The target was the THUMP domain of the probable tRNA sulfurtransferase from Macrococcus caseolyticus.

Target sequence: EEIMKRISKVFGVHSVSPVVKVEKNIDQIKSSAVKLARDIDAPGVTFKVDAKRSDKGFPYDTFALQQELGGEILSNIEHLTVDVKNPDYKLLVEIRSDAAYLYSRV

Starting nanobody (VHH), numbered sequentially along the chain: QVQLVETGGGLVQPGGSLRLSCTASGFTFSDYQMRWVRQAPGKGLEWLSGIRAKTGSTTYADSVKGRFTISRDNAKNTLYLQMNSLQPDDTAVYFCAAPLFYFDRSYGYYHQILYWGQGTQVTVSS

In silico complex, binder last:
Amino acid sequence: EEIMKRISKVFGVHSVSPVVKVEKNIDQIKSSAVKLARDIDAPGVTFKVDAKRSDKGFPYDTFALQQELGGEILSNIEHLTVDVKNPDYKLLVEIRSDAAYLYSRV
Amino acid sequence: QVQLVETGGGLVQPGGSLRLSCTASGFTFSDYQMRWVRQAPGKGLEWLSGIRAKTGSTTYADSVKGRFTISRDNAKNTLYLQMNSLQPDDTAVYFCAAPLFYFDRSYGYYHQILYWGQGTQVTVSS
């Protein structure tokens, strides 16, 4: 498949996706993560979810966030596969005092 | 142990129809998306269609859109592919596929394992 391993125009080597701000609610965070993942879902593309928390009171730690979001993504995409060391895209979730922020980068 | 068994293949004339079935065992069928793929003689694998576990929403490759319909019956652990308007270039071995995944704490993330059945032959010929 091969159209030269096409890199998405939105998520190419030189770009970072727009940041999405959502309430600190696990269901809304999952929904946002899936939408972001679908934007990069193509054959041969790899991903990993990374999490950060500056709000230590949030009931999901970084490990739990990565587990919850990764599972939701894998249940809802057609082509993406996981690469922990060298993913084509990192899908980032950051939990702050005011909100959750999600974005992808290369 | 995961098993996927495809049935329903056969010989059919151009323009004809077939319905393929895939019976699954060894995993919680209703938790996972399922896919159909095929391999024509001398060709690589071609993804045809997928169906999601939760929403039941479906996707199709352009080569089969409008002619093939994927569906699932979670109570019977069975995946289906209805194939209409078959052409000679649809001749292939058809496989159902289960892209399973599990979280590995020592690895620190998910592993994916793609399971396939042994396939069922579809031949479209006069």

All structures and binding effects described here were computed rather than measured.

## Candidate 1

In the binder's Tyr109 to Trp variant, predicted recognition of the target improved over the starting design. This CDR3 tyrosine had rested against target Lys48, Val49, Val82 and Val84 and hydrogen-bonded to the Val49 backbone. Tryptophan lost the bond but kept the packing and extended it to target Phe47, Gln66 and Gly70, which probably outweighed the loss. The candidate became the reference.

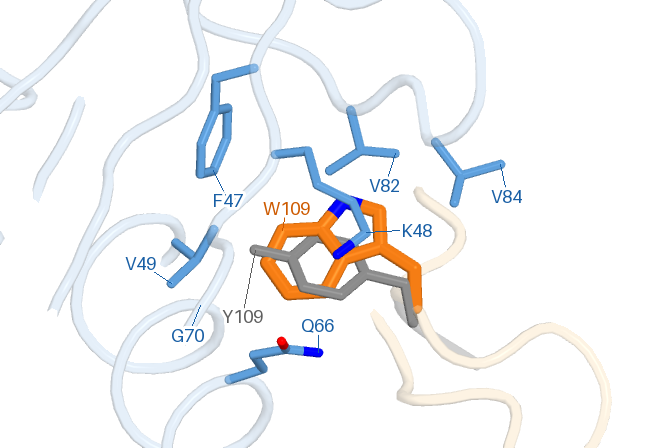
Binder Tyr109 (gray) to Trp (orange), with target Phe47, Lys48, Val49, Gln66, Gly70, Val82 and Val84 in blue. Dashes in these pictures mark polar contacts in a single prediction; only those that persist from model to model count as bonds in the text.

## Candidate 2

The binder received Gln33 to Ser in CDR1 and Tyr110 to His in CDR3; predicted affinity decreased sharply relative to the reference. Gln33 had hydrogen-bonded to the target backbone at Leu74 and Ile77. Tyr110 had lain along the target helix from Gln67 to Leu74, bonding to the backbone of Gln67 and Gly71. The variant could not be placed reliably, so the shorter side chains' failure to reach those partners was only a possible explanation.

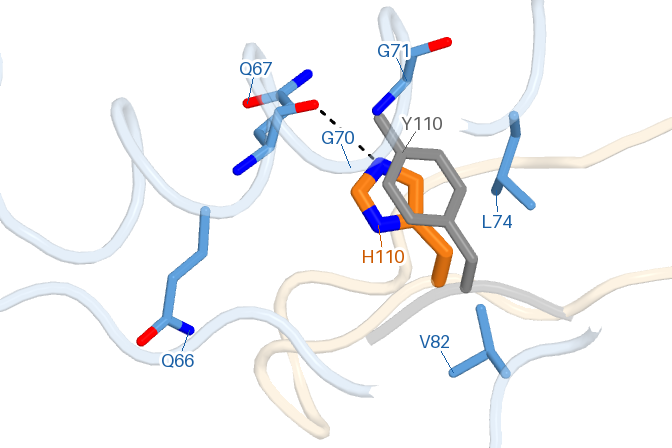
Binder Tyr110 to His, with target Gln67, Gly70, Gly71 and Leu74.

## Candidate 3

Phe101 to Leu and Gly108 to Leu, applied to CDR3, yielded a much looser predicted binder than the reference. Phe101 had leaned on target Leu74, while Gly108 had grazed target Phe63. No dependable binding geometry emerged. Either the lost aromatic ring or the added bulk at a flexible glycine could have been responsible.

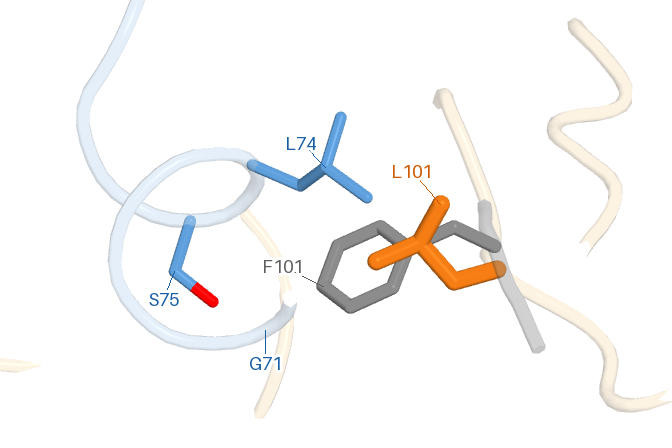
Binder Phe101 to Leu, overlaid on the reference pose, with target Gly71, Leu74 and Ser75.

## Candidate 4

A variant with Gly108 to Glu and Tyr110 to Arg was built from the reference. Toward the target, it was predicted to be by far the weaker binder. Its position was too uncertain to assign contacts. Charged side chains may have suited the surface around target Phe63, Gly70 and Leu74 poorly, though neither substitution was tested alone.

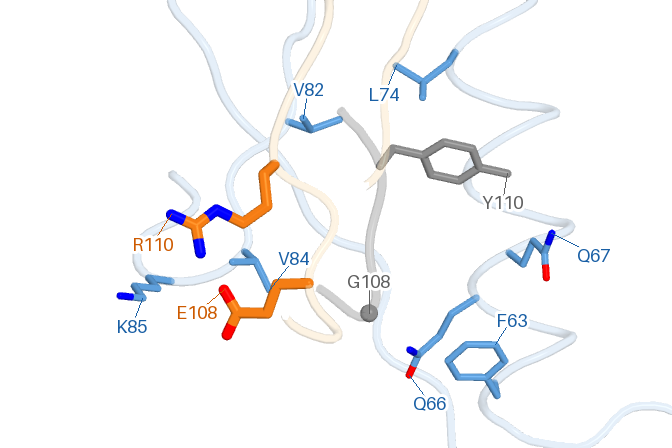
Binder Tyr110 to Arg and Gly108 to Glu, overlaid on the reference pose, with target Phe63, Gln66, Gln67 and Leu74.

## Candidate 5

Following Phe101 to Tyr and Gly108 to Ser in the binder, the modelled complex showed essentially unchanged binding. Tyr101 kept the contact with target Leu74 and, like binder Tyr110, now reached target Val82. Ser108 sat more fully against target Phe63, and its backbone bonded to target Gln66. Binder Gln112, however, lost its hydrogen bond to the target Val82 backbone, perhaps cancelling these gains. The reference was kept.

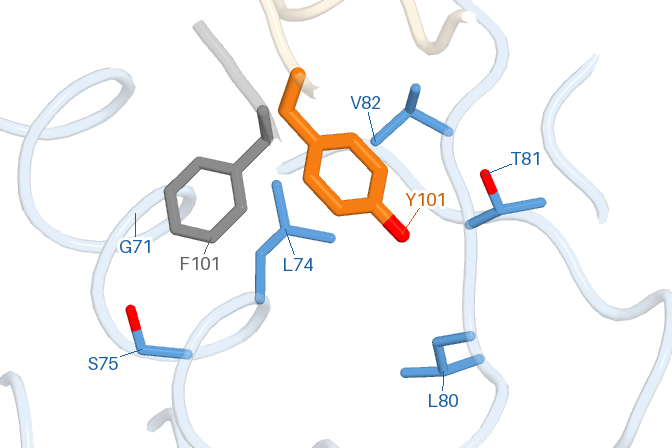
Binder Phe101 to Tyr, with target Leu74, Ser75, Thr81 and Val82.

## Candidate 6

Given Arg35 to Lys in CDR1, predicted binding dropped below that of the reference. Lysine retained arginine's hydrogen bond to the target Glu78 backbone, and binder Tyr110 gained contact with target Val82. The contacts did not explain the decline, and arginine stayed.

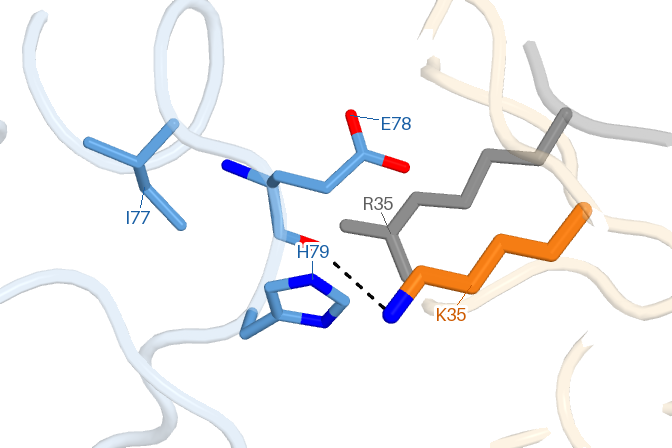
Binder Arg35 to Lys, with target Ile77, Glu78 and His79.

## Candidate 7

In the variant with Arg105 to Tyr and Trp109 to His, both in CDR3, predicted recognition improved over the reference. Arg105 had only brushed target Phe63, whereas Tyr105 lay against target Gln67 and hydrogen-bonded to it. His109 gave up most of tryptophan's packing, keeping target Val84, but restored the bond to the target Val49 backbone. The backbone of binder Gly108 also bonded to target Gln66.

Well-placed polar groups apparently made up for the smaller ring at 109, although the credit could not be divided between the substitutions. Both were carried into the new reference.

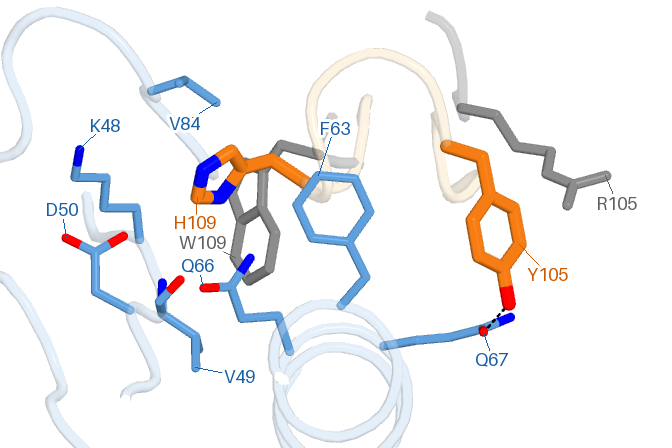
Binder Trp109 to His and Arg105 to Tyr, with target Val49, Phe63, Gln66, Gln67 and Val84.

## Candidate 8

The binder received Tyr110 to Trp; computed affinity decreased greatly relative to the reference. Tryptophan covered the same target residues, Gln67, Gly70, Gly71 and Leu74, but its hydrogen bonding moved from the backbone of Gln67 and Gly71 to that of Gln66 and Gln67. Binder Arg35 and Arg52 even added contacts with target His79 and Glu78, respectively. The larger ring may have fitted awkwardly in this version of the loop, but the contacts did not account for so large a loss.

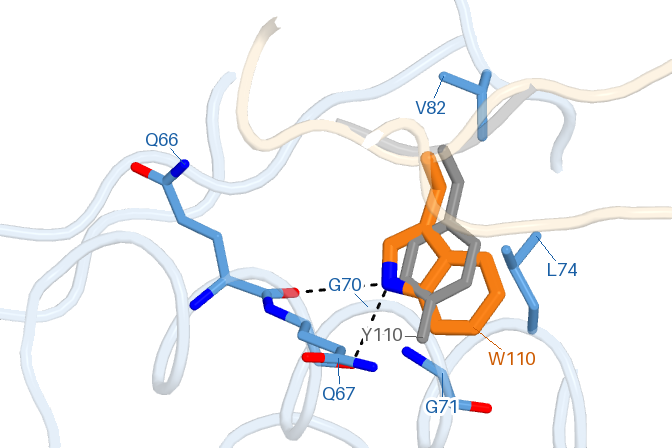
Binder Tyr110 to Trp, with target Gln66, Gln67, Gly70, Gly71 and Leu74.

## Candidate 9

Tyr107 to Thr and Tyr110 to Trp, applied to CDR3, yielded a far looser predicted binder than the reference. Position 107 skimmed target Phe63 with either side chain, and Trp110 bonded as in candidate 8. Despite new contacts from binder Arg52, Phe101 and His111, binder Gln33 lost its bonds to the target backbone at Leu74 and Ile77, as did binder Arg35 at target Glu78. Threonine evidently did not offset the tryptophan's cost.

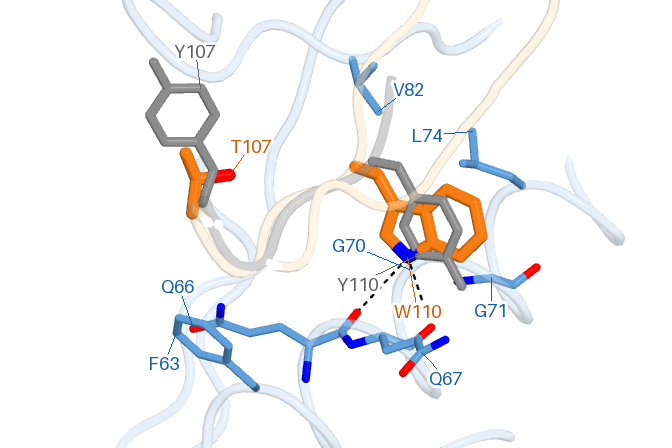
Binder Tyr110 to Trp and Tyr107 to Thr, with target Phe63, Gln66, Gln67, Gly71 and Leu74.

## Candidate 10

A variant with Arg52 to Glu in CDR2 and Phe101 to Val in CDR3 was built from the reference. It was predicted to be much the weaker binder, and gave no trustworthy complex. Arg52 had bonded to the target Asn76 backbone and formed a salt bridge with target Glu78, although it also lay near target Arg38. Reversing its charge may have repelled Glu78, and valine may have been too short to reach target Leu74 as Phe101 had.

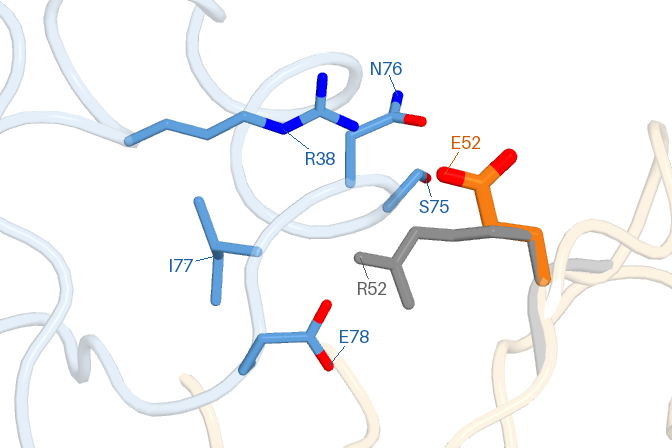
Binder Arg52 to Glu, overlaid on the reference pose, with target Arg38, Asn76 and Glu78.

## Candidate 11

Following Gln33 to Ala and Tyr105 to Asn in the binder, the modelled complex showed severely impaired binding compared with the reference. Ala33 made no lasting contact where glutamine had bonded to target Leu74 and Ile77. Asn105 only grazed target Phe63 and Gln67, without tyrosine's packing or hydrogen bond. Either shortening could have caused the drop.

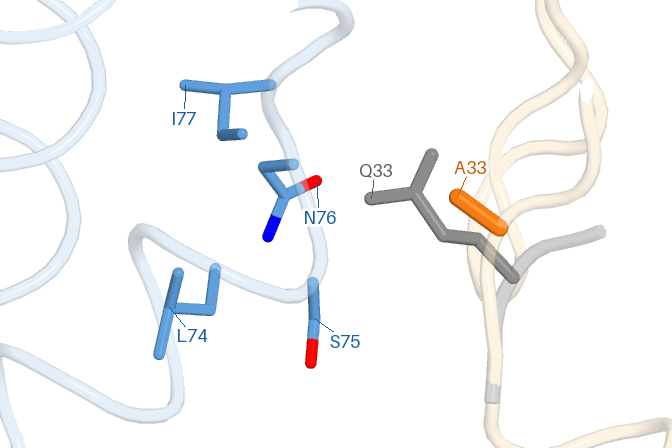
Binder Gln33 to Ala, with target Leu74, Ser75, Asn76 and Ile77.

## Candidate 12

Given Tyr107 to Thr, His109 to Tyr and Tyr110 to Trp in CDR3, predicted binding fell far below that of the reference. Thr107 and Trp110 behaved as in candidate 9. Tyr109 traded the bond to the target Val49 backbone for one to target Asp50, and lay against target Lys48 and Val84. Binder Gln33 and Gln112 lost their bonds to target Leu74 and Val82, respectively. Tyrosine at 109 thus did not rescue the other two substitutions.

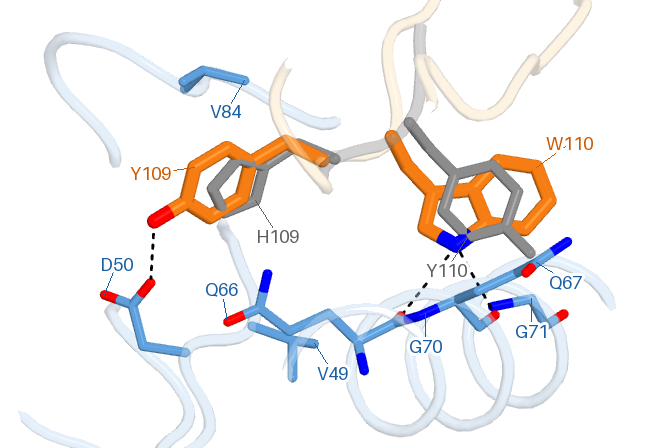
Binder Tyr110 to Trp and His109 to Tyr, with target Val49, Asp50, Gln66, Gln67 and Val84.

## Candidate 13

In the CDR3 variant with Pro99 to Ile, Tyr107 to Thr and Tyr110 to Trp, predicted recognition improved over the reference. Pro99 had made no persistent contact, whereas Ile99 settled against target Thr81. Thr107 still skimmed target Phe63, and Trp110 covered target Gly70, Gly71 and Leu74 while bonding to the backbone of Gln66 and Gln67. Binder Arg52 took over from binder Gln33 in bonding to target Leu74 and Ile77. Framework Trp47 reached target Pro43, and binder Arg35 lost its bond to target Glu78.

Only Ile99 separated this design from candidate 9, so it was responsible for the reversal in this background. Its packing may have helped directly, or removing proline may have let the loop accommodate Trp110. All three substitutions entered the reference.

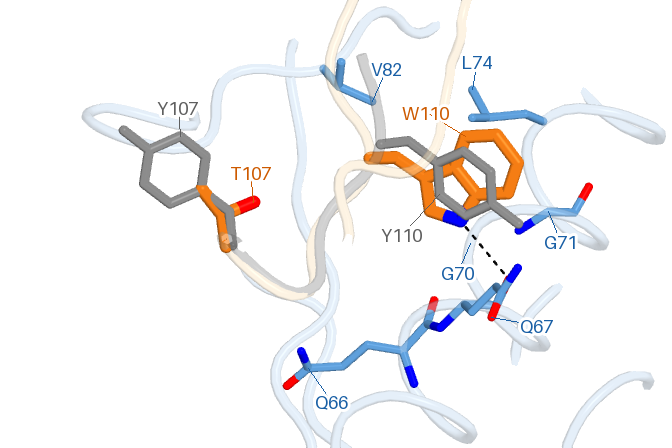
Binder Tyr110 to Trp and Tyr107 to Thr, with target Gln66, Gln67, Gly70, Gly71 and Leu74.

## Candidate 14

The binder received Ile99 to Phe; predicted affinity decreased steeply relative to the reference. Phenylalanine did not maintain the contact with target Thr81, the binder shifted, and its Gln112 no longer packed against target Val82. The site probably had room for a branched aliphatic side chain but not a rigid aromatic ring.

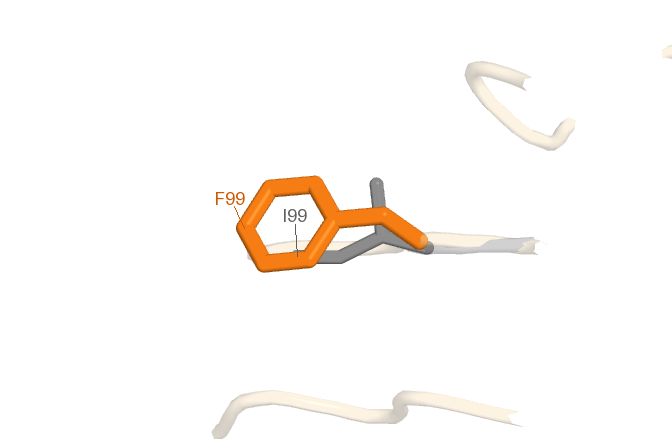
Binder Ile99 to Phe, with the reference overlaid on the new pose and no target residue near enough to draw.

## Candidate 15

Phe103 to Leu, applied to CDR3, yielded a much looser predicted binder than the reference. Leucine still touched target Gln67, but binder Tyr105 lost its packing and hydrogen bond there, and binder Phe101 left target Thr81. New hydrogen bonds from binder Arg52, Thr107 and Gly108 did not compensate. The Phe103 ring may have held the neighbouring aromatic residues in position.

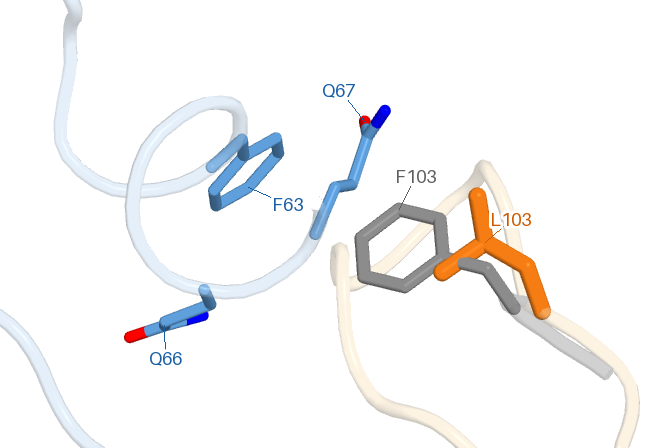
Binder Phe103 to Leu, with target Phe63, Gln66 and Gln67.

## Candidate 16

A variant with Ile99 to Leu and Phe101 to His was built from the reference. It was predicted to be neither appreciably stronger nor weaker. Leu99 only brushed target Thr81, His101 kept target Leu74 but lost Thr81 and Val82, and binder Gln112 lost its bond to the target Val82 backbone. These sparser contacts did not explain the level result. The reference was kept.

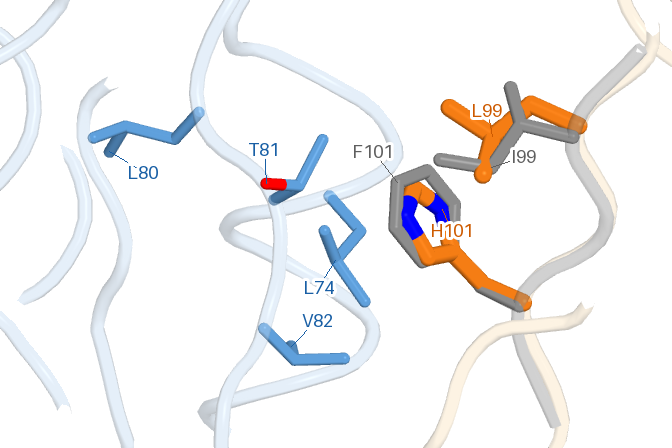
Binder Phe101 to His and Ile99 to Leu, with target Leu74, Leu80, Thr81 and Val82.

## Final design

Candidate 13 was the best overall, with far stronger predicted binding than the start and a moderately confident interface. Its net substitutions were Pro99 to Ile, Arg105 to Tyr, Tyr107 to Thr, Tyr109 to His and Tyr110 to Trp.

Final sequence: QVQLVETGGGLVQPGGSLRLSCTASGFTFSDYQMRWVRQAPGKGLEWLSGIRAKTGSTTYADSVKGRFTISRDNAKNTLYLQMNSLQPDDTAVYFCAAILFYFDYSTGHWHQILYWGQGTQVTVSS

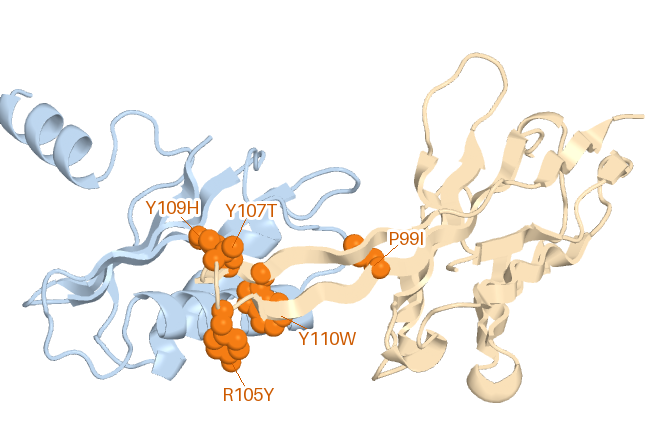
The final complex, with the target pale blue, the binder pale orange and side chains differing from the start as orange spheres.

## What the predictions favored

The predictions favored a CDR3 that laid aromatic rings along the target helix from Gln66 to Leu74, where Gly70 and Gly71 probably left room to approach the backbone. Binder Phe103 and Tyr105 met target Gln67, and binder position 110 covered the glycines. Tryptophan was favored there only alongside isoleucine or leucine at binder position 99, near target Thr81. At binder position 101, beside target Leu74, designs with Phe, Tyr or His held up.

Hydrogen bonds to the target backbone surrounded this core: from binder His109 to Val49, Gln112 to Val82, Arg52 to Leu74 and Ile77, and Arg35 to His79. Binder position 109 also accepted tryptophan's broader packing in place of its bond.

The predictions argued against Lys35, Phe99 and Leu103 in the binder, and against pairing Trp110 with Pro99. Less certainly, because they appeared only in combinations, they disfavored Glu52, Leu or Val at 101, Leu or Glu at 108, His or Arg at 110, and short side chains at 33 and 105.